The target is the epsilon subunit of an archaeal CO dehydrogenase/acetyl-CoA synthase complex: MNDIPLISWRPTMEAGPKKAIPVKPEGVAKIINRAERPSLAIGALIVENDRLIEFVDRLNKAGISIVATAHSIKYTTERVIPAYKAGIVEVTNLLTDPSWEGFDGKGKPDVLLVMAINLDLENATFESLKNYSDVKSICIDRYFMINATYSFPSLTEEIWIEYLERLCEELGV

We start from this 82-residue minibinder: GGDDDDDDEEIRRLMRAIFSGRDFTEDDLEKVLDALDLFSEEAKQNIVSEARRLNLDSEQFARFLRNVLQDFFPEDELEFLV

A model of the two together, with the target as the first chain:
């Protein structure tokens, strides 16, 4: 009998692959297009490149809800980007709480994208979501985040901006 | 290039062969992954290497590929792409 040990390949299996699958923008777009409640969490590092908040605006127009930390919320307000204000630790606690019904009360996110958050905190967030939730997490920062479900590969800043542009283009925004 | 429609048809033919139980090769897997263009090169190499390591028959391969693609396509689309 030549059965495949398919269980060992699943990202959430203790014995299977333990690292995020590196994806192109086109792959991220496919996951977003299948999501019922995609959301993007952003943090203070949004100021590192002037293009980043422009991408947040475009992703929001594609139907992705925005959650912004206290240090980043003003950038969404300035651009009139609808956003919920929450710290990433708070978002993590909510996503791991089976009774939470989302910021709008209509269901919790099934896909969480993360960008522009301190990398140590970002890694801890992905680790918690992997271990204690069913949400699919996607890192769209320029550093590969092994604890996400999917992640961009590590990229130079120039290629990273190109990836974000391709993601928005693939989503039609 | 200018043959995007031909690539889509080739993908459908390859996927249909996979789910119909036809014999296919590691080269067919590479063609499908390249045409889908969802994964980094490292990820595609890891997927192909794992399929080779497991020495899969056609039915096992269909399950493997459905598991790899499950977050990108709905299950009924994976069954009926062929």
């Amino acid at each position: 009998m030549n059965d495949i040990p398919l269980i060992s390949w699943r990202p959430t299996m203790e014995a299977g692959p333990k690292k995020a699958i590196p994806v192109k923008p086109e792959g991220v777009a496919k996951i977003i297009n299948r999501a019922e409640r995609p959301s993007l969490a952003i943090g203070a590092l949004i100021v590192e490149n002037d293009r980043l908040i422009e991408f947040v605006d475009r992703l929001n127009k594609a139907g992705i809800s925005i959650v912004a930390t206290a240090h980043s919320i003003k950038y969404t307000t300035e651009r009139v980007i609808p956003a919920y204000k929450a710290g990433i630790v708070e978002v993590t606690n909510l996503l791991t709480d089976p009774s939470w019904e989302g910021f709008d009360g209509k269901g919790k996110p099934d896909v969480l994208l993360v960008m522009a958050i301190n990398l140590d905190l970002e890694n801890a967030t992905f680790e918690s979501l992997k271990n204690y939730s069913d949400v699919k997490s996607i890192c769209i920062d320029r550093y590969f985040m092994i604890n996400a479900t999917y992640s961009f590969p590590s990229l130079t800043e120039e290629i990273w901006i190109e990836y974000l542009e391709r993601l928005c283009e693939e989503l039609g925004v | 290039g200018g043959d995007d429609d031909d690539d889509d048809e080739e993908i459908r033919r390859l996927m249909r062969a996979i789910f119909s139980g036809r014999d296919f090769t590691e080269d067919d897997l590479e063609k499908v992954l390249d045409a889908l263009d969802l994964f980094s090169e490292e990820a595609k190499q890891n997927i192909v290497s794992e399929a080779r390591r497991l020495n899969l028959d056609s039915e096992q391969f269909a399950r493997f590929l459905r598991n790899v693609l499950q977050d990108f396509f709905p299950e009924d689309e994976l069954e009926f792409l062929v």

The site runs along the target's P17–K24 loop and onto a helix carrying E26, G27, K30, I31 and R34, with K136, Y150 and P153 nearby. Binder L38 and S40 make backbone hydrogen bonds with that loop, while binder D71 and F72 rest against target Y150. Every structure and outcome here is a model's prediction, unverified by experiment. We compare each variant with the parent sequence, the best design so far.

## Variant 1

The binder is altered by E50F, N67Q, D71I and P74Q, and its predicted grip loosens greatly. No reliable pose emerges. Isoleucine cannot reproduce D71's salt bridge to target K136 or its hydrogen bond to target Y150, but we cannot apportion blame among four edits.

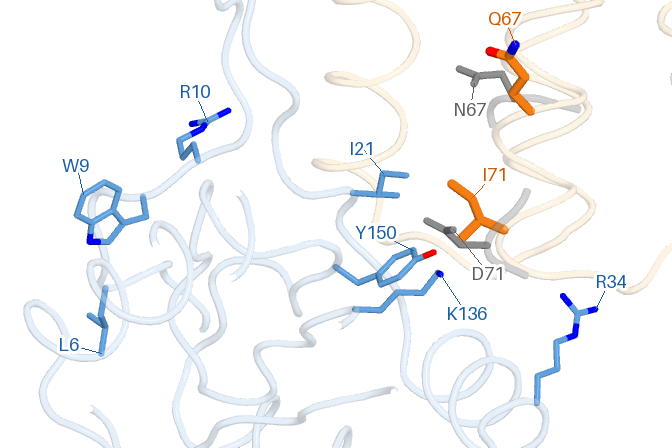
D71I and N67Q near target W9, R34, K136 and Y150, with old side chains gray, new ones orange and target residues blue. In every panel, a dashed line is a polar contact in that particular model; the text follows the consensus of the predictions, so the two can differ.

## Variant 2

In silico, D37G with A43G should raise affinity substantially. D37 had a salt bridge to target K24 but also sat near the like charge of target E26, and glycine gives up both. Position 43 now only grazes target P22. The binder shifts, bringing its E42 against target P22 and its S40 against target P153. Perhaps removing side chains lets it settle more comfortably, though neither edit is tested alone. Both carry forward.

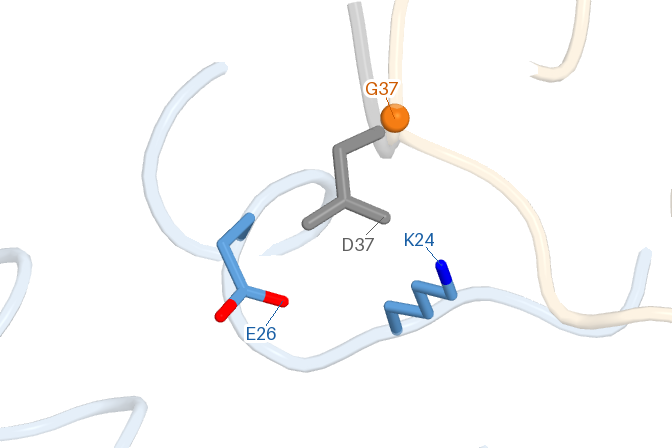
D37G beside target K24 and E26.

## Variant 3

With E75D introduced, predicted affinity holds steady. This helix 5 position had no lasting target contact, and the shorter acid merely brushes target R34. We keep the parent sequence.

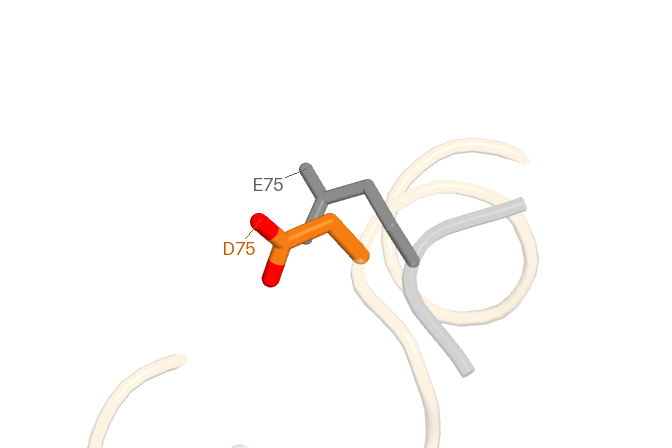
E75D, with no target residue close enough to draw.

## Variant 4

Q60M yields a binder expected to grip about as firmly as the parent sequence. In helix 4, a glutamine with no steady contact becomes a methionine that just reaches target W9. The edit is not kept.

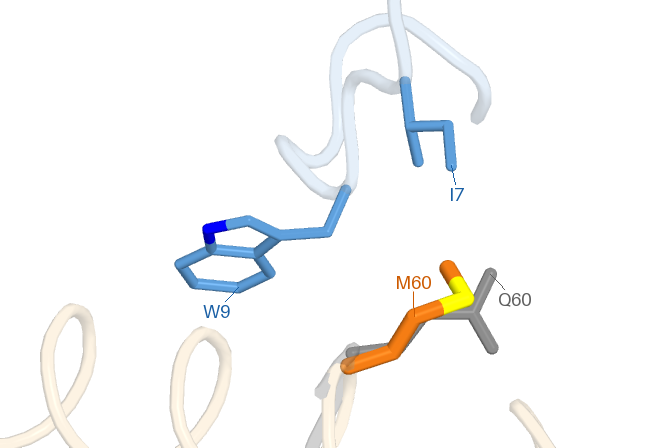
Q60M near target I7 and W9, with the old binder laid onto the new pose.

## Variant 5

We can annotate L56M as affinity-enhancing in the model. Leucine in this loop had no steady contact, and methionine only skims target M13, which explains little. The gain may come from the accompanying shift: binder N46 meets target P22, while binder V68 packs against target I21 and hydrogen-bonds through its backbone to target Y150. M56 joins the parent sequence.

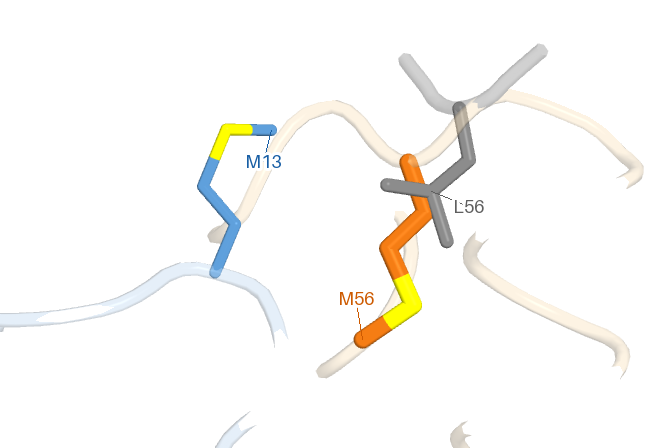
L56M beside target M13.

## Variant 6

Now we make E42T, R52G, V68E and F73Y, and the modelled grip weakens sharply. V68E trades its contacts with target I21 and Y150 for a salt bridge to target K18, plausibly a poor exchange at a nonpolar spot. Binder T42 hardly reaches target P22, and Y73 loses the backbone hydrogen bond to target R34. Position 52 makes no steady contact either way. All four are dropped.

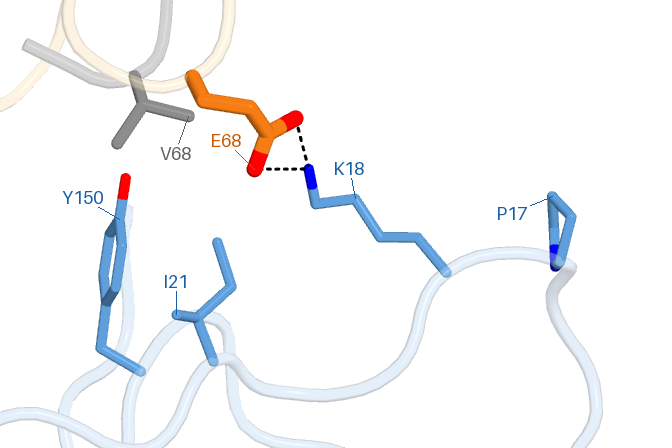
V68E among target P17, K18, I21 and Y150.

## Variant 7

By computation, G37Q with L38S should lower affinity. Binder Q37 gains a hydrogen bond to target K24, and S38 keeps its backbone bond there. But serine loses leucine's packing against target G27 and K30, a likely cost, and other packing slips as the pose moves. The parent sequence stands.

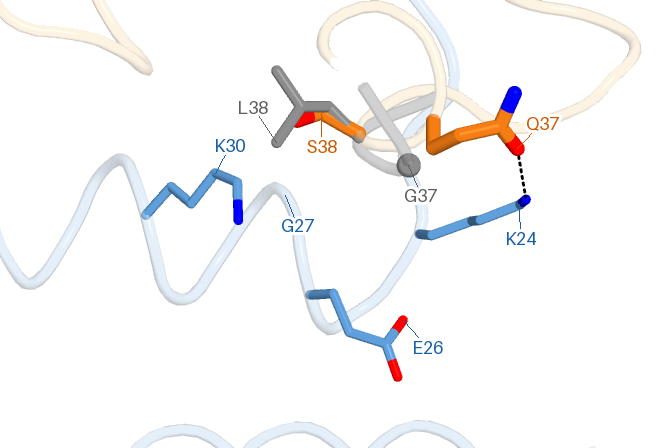
L38S and G37Q near target K24, E26, G27 and K30.

## Variant 8

With E42F and G43L in helix 3, expected affinity falls steeply. Binder F42 keeps target P22 but loses P153, while L43 now presses against target W9 and P22. Bulk where glycine sat may force the binder out of position. Neither edit stays.

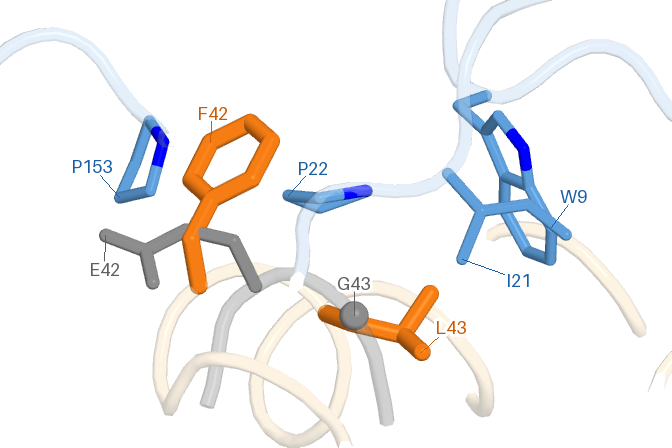
E42F and G43L near target W9, I21, P22 and P153.

## Variant 9

L38E, E42Q, N46Y and R63A yield a binder predicted to hold much less firmly. Binder E38 retains leucine's contacts and even adds a hydrogen bond to target G27. However, Q42 loses target P153, Y46 loses the hydrogen bond to target A20, and A63 loses a salt bridge to target E14. No single cause stands out, and the set is discarded.

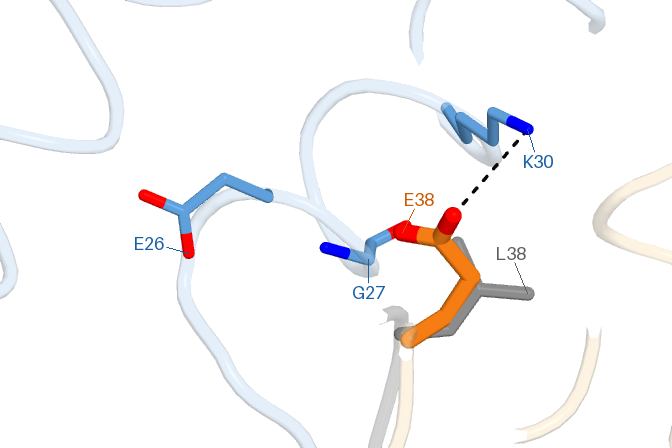
L38E beside target E26, G27 and K30.

## Variant 10

The predicted annotation for L54N is affinity-neutral. This helix 3 leucine lay against target M13, which asparagine scarcely touches, so that packing seems dispensable. The parent sequence is unchanged.

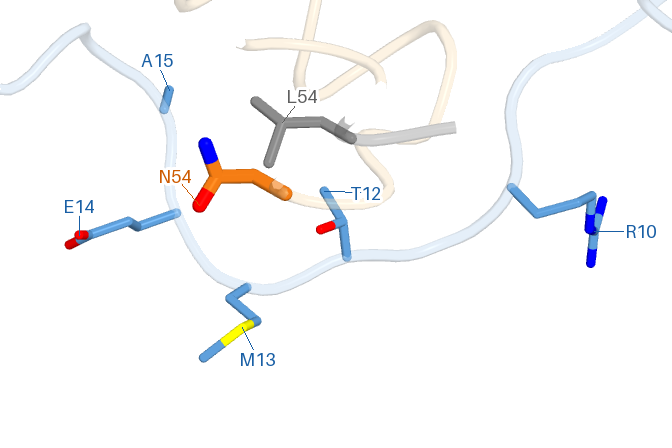
L54N near target T12, M13 and E14.

## Variant 11

Next come E42Y and R63K, leaving the computed grip about as it was. Binder Y42 keeps target P22 but loses P153, and K63 lets go of target E14. Neither lost contact looks essential, so they probably do not explain variant 9 by themselves. We keep neither edit.

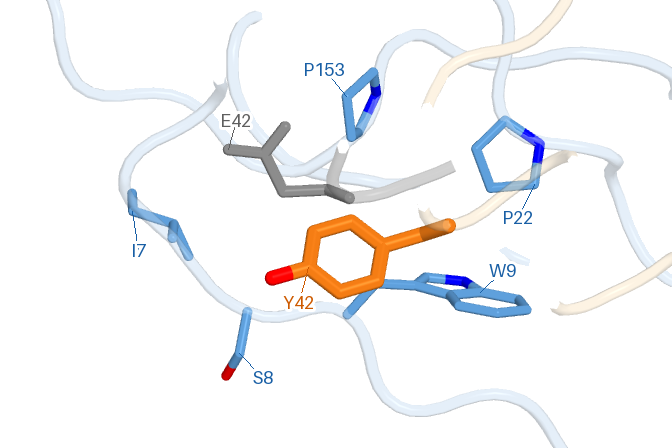
E42Y near target W9, P22 and P153.

## Variant 12

In the model, G37T, N46S, I47V and F72A should reduce affinity. Binder F72 filled a patch formed by target V23, G27, K30, I31 and Y150, and alanine leaves it largely empty. That is a likely cost, but S46 also loses the hydrogen bond to target A20, and V47 loses target I21. A backbone bond from binder T37 to target K24 does not compensate. None is retained.

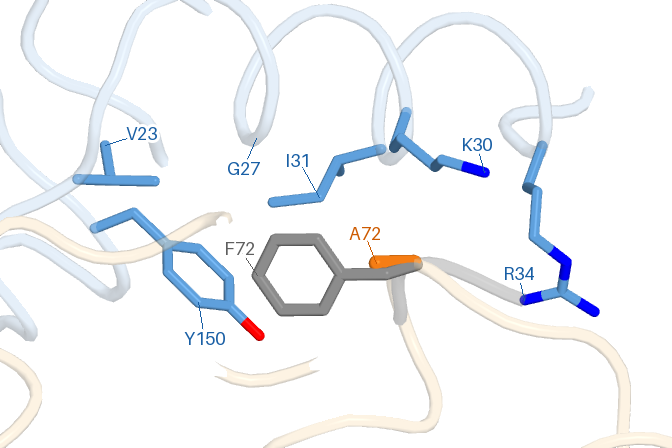
F72A among target V23, G27, K30, I31, R34 and Y150.

## Variant 13

With R53M, L54I, F64Y and D71V introduced, predicted affinity drops heavily. Binder V71 packs against target I31 and Y150 but forfeits aspartate's polar bonds to K136 and Y150. Binder I54 leaves target M13, Y64 eases off target G16 and P17, and position 53 still has no steady contact. Position 71 is a suspect, though not isolated here. The parent sequence stays.

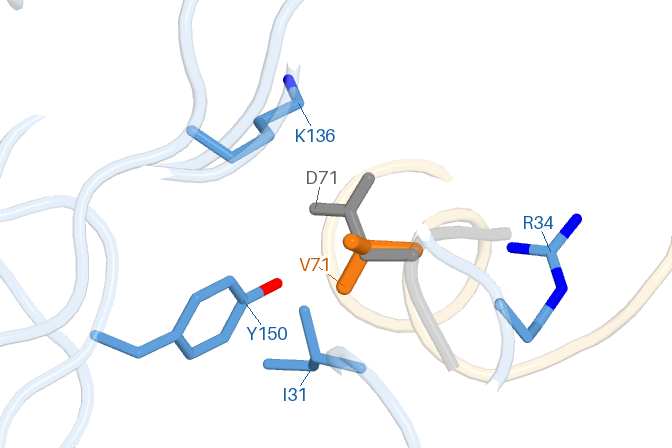
D71V among target I31, R34, K136 and Y150.

## Variant 14

N46F, S49I, L54Y and D71W give a binder expected to grip less firmly. The rings find plenty to touch: F46 meets target P17, K19 and I21, Y54 meets target T12, and W71 meets target I31, K136, T149 and Y150. Binder I49 finds no steady partner. The new packing apparently cannot replace the polar bonds lost at 46 and 71, and we move on without these edits.

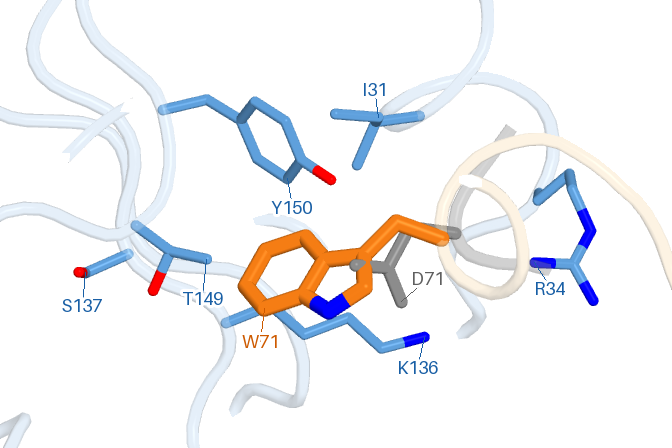
D71W near target I31, K136, T149 and Y150.

## Variant 15

Together, D27E, N46Q, L54N and F64Y are annotated as affinity-enhancing by prediction. Binder N46 hydrogen-bonded to the backbone of target A20, and the longer glutamine reaches the backbone of both K19 and A20. Binder E27 and N54 make no steady contact, and Y64 only brushes target P17 and I21. Q46 is the most plausible contributor, although it is never tested alone. All four carry forward.

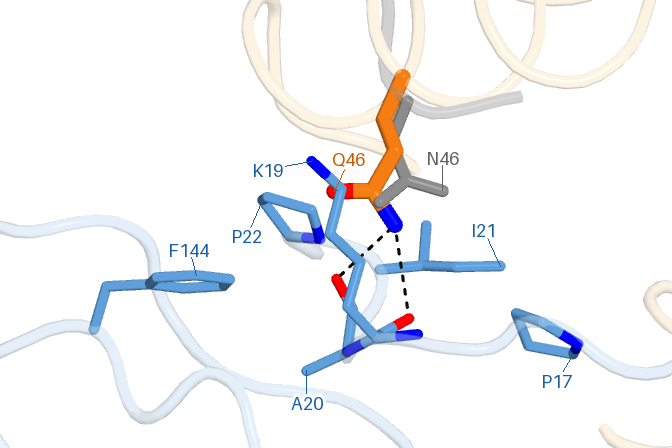
N46Q beside target K19, A20, I21 and P22.

## Variant 16

The binder is altered by D71W alone, and its predicted grip loosens. Tryptophan packs against target I31 and K136 but loses the salt bridge to K136 and the hydrogen bond to Y150. Binder F72 also loses target V23, and Q46 its bond to target K19. This supports the inference that position 71 needs aspartate's polar partnerships more than extra bulk. D71 stays.

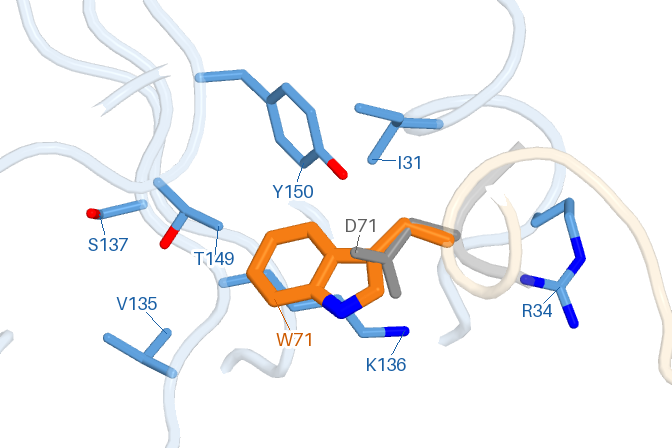
D71W near target I31, R34, K136 and Y150.

## Variant 17

In silico, E42W, G43V, F72D and P74K should lower affinity severely. The model finds no convincing pose, so we have no new contacts to read. Crowding target P22 with binder V43, or putting a charge where binder F72 packed, could each be responsible. These edits are dropped.

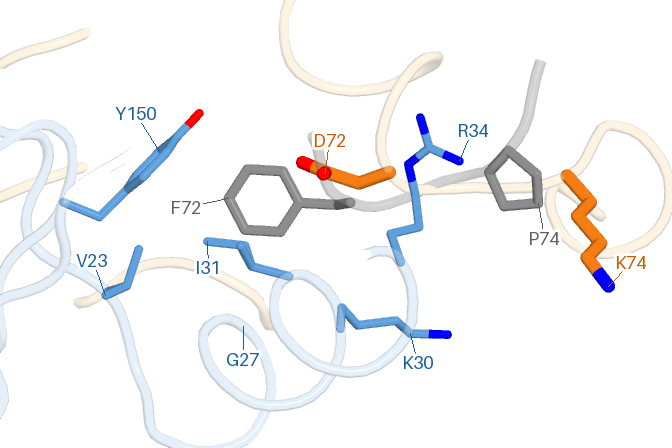
F72D and P74K near target V23, K30, I31, R34 and Y150, with the variant laid onto the earlier design's pose.

The best design overall is variant 15: GGDDDDDDEEIRRLMRAIFSGRDFTEEDLEKVLDALGLFSEEGKQQIVSEARRNNMDSEQFARYLRNVLQDFFPEDELEFLV

It carries D27E, D37G, A43G, N46Q, L54N, L56M and F64Y. Its interface is modelled with confidence, and it is predicted to bind far better than the start.

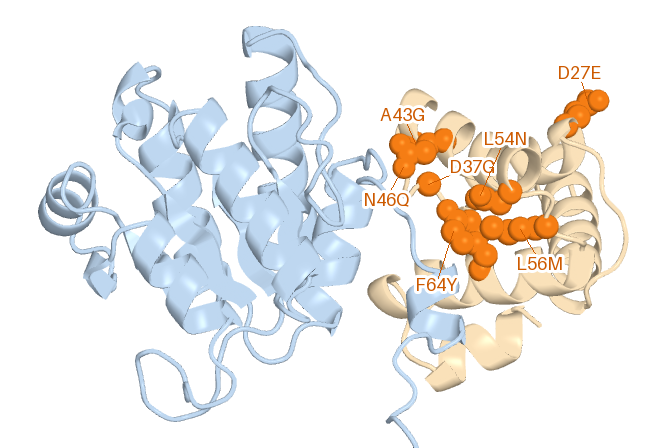
The final complex, with the target pale blue, the binder pale orange and side chains that differ from the start as orange spheres.

So what does this target want? Along its loop, the predictions favor backbone hydrogen bonds from binder positions 38 and 40 to target K24 and P22, glycines at 37 and 43, and probably a glutamine at 46 reaching the backbone of target K19 and A20. They favor nonpolar side chains at binder 39, 47 and 68 around target I21, and methionine at 56, perhaps for its effect on the pose.

At the target's helix, they favor leucine at binder 38 and phenylalanine at 72 covering target G27 and K30, with aspartate at 71 holding target K136 and Y150. The best-supported thing to avoid is trading that aspartate for a hydrophobic residue. Combined edits also argue against bulk at 43, charge at 68, and a small or charged side chain at 72.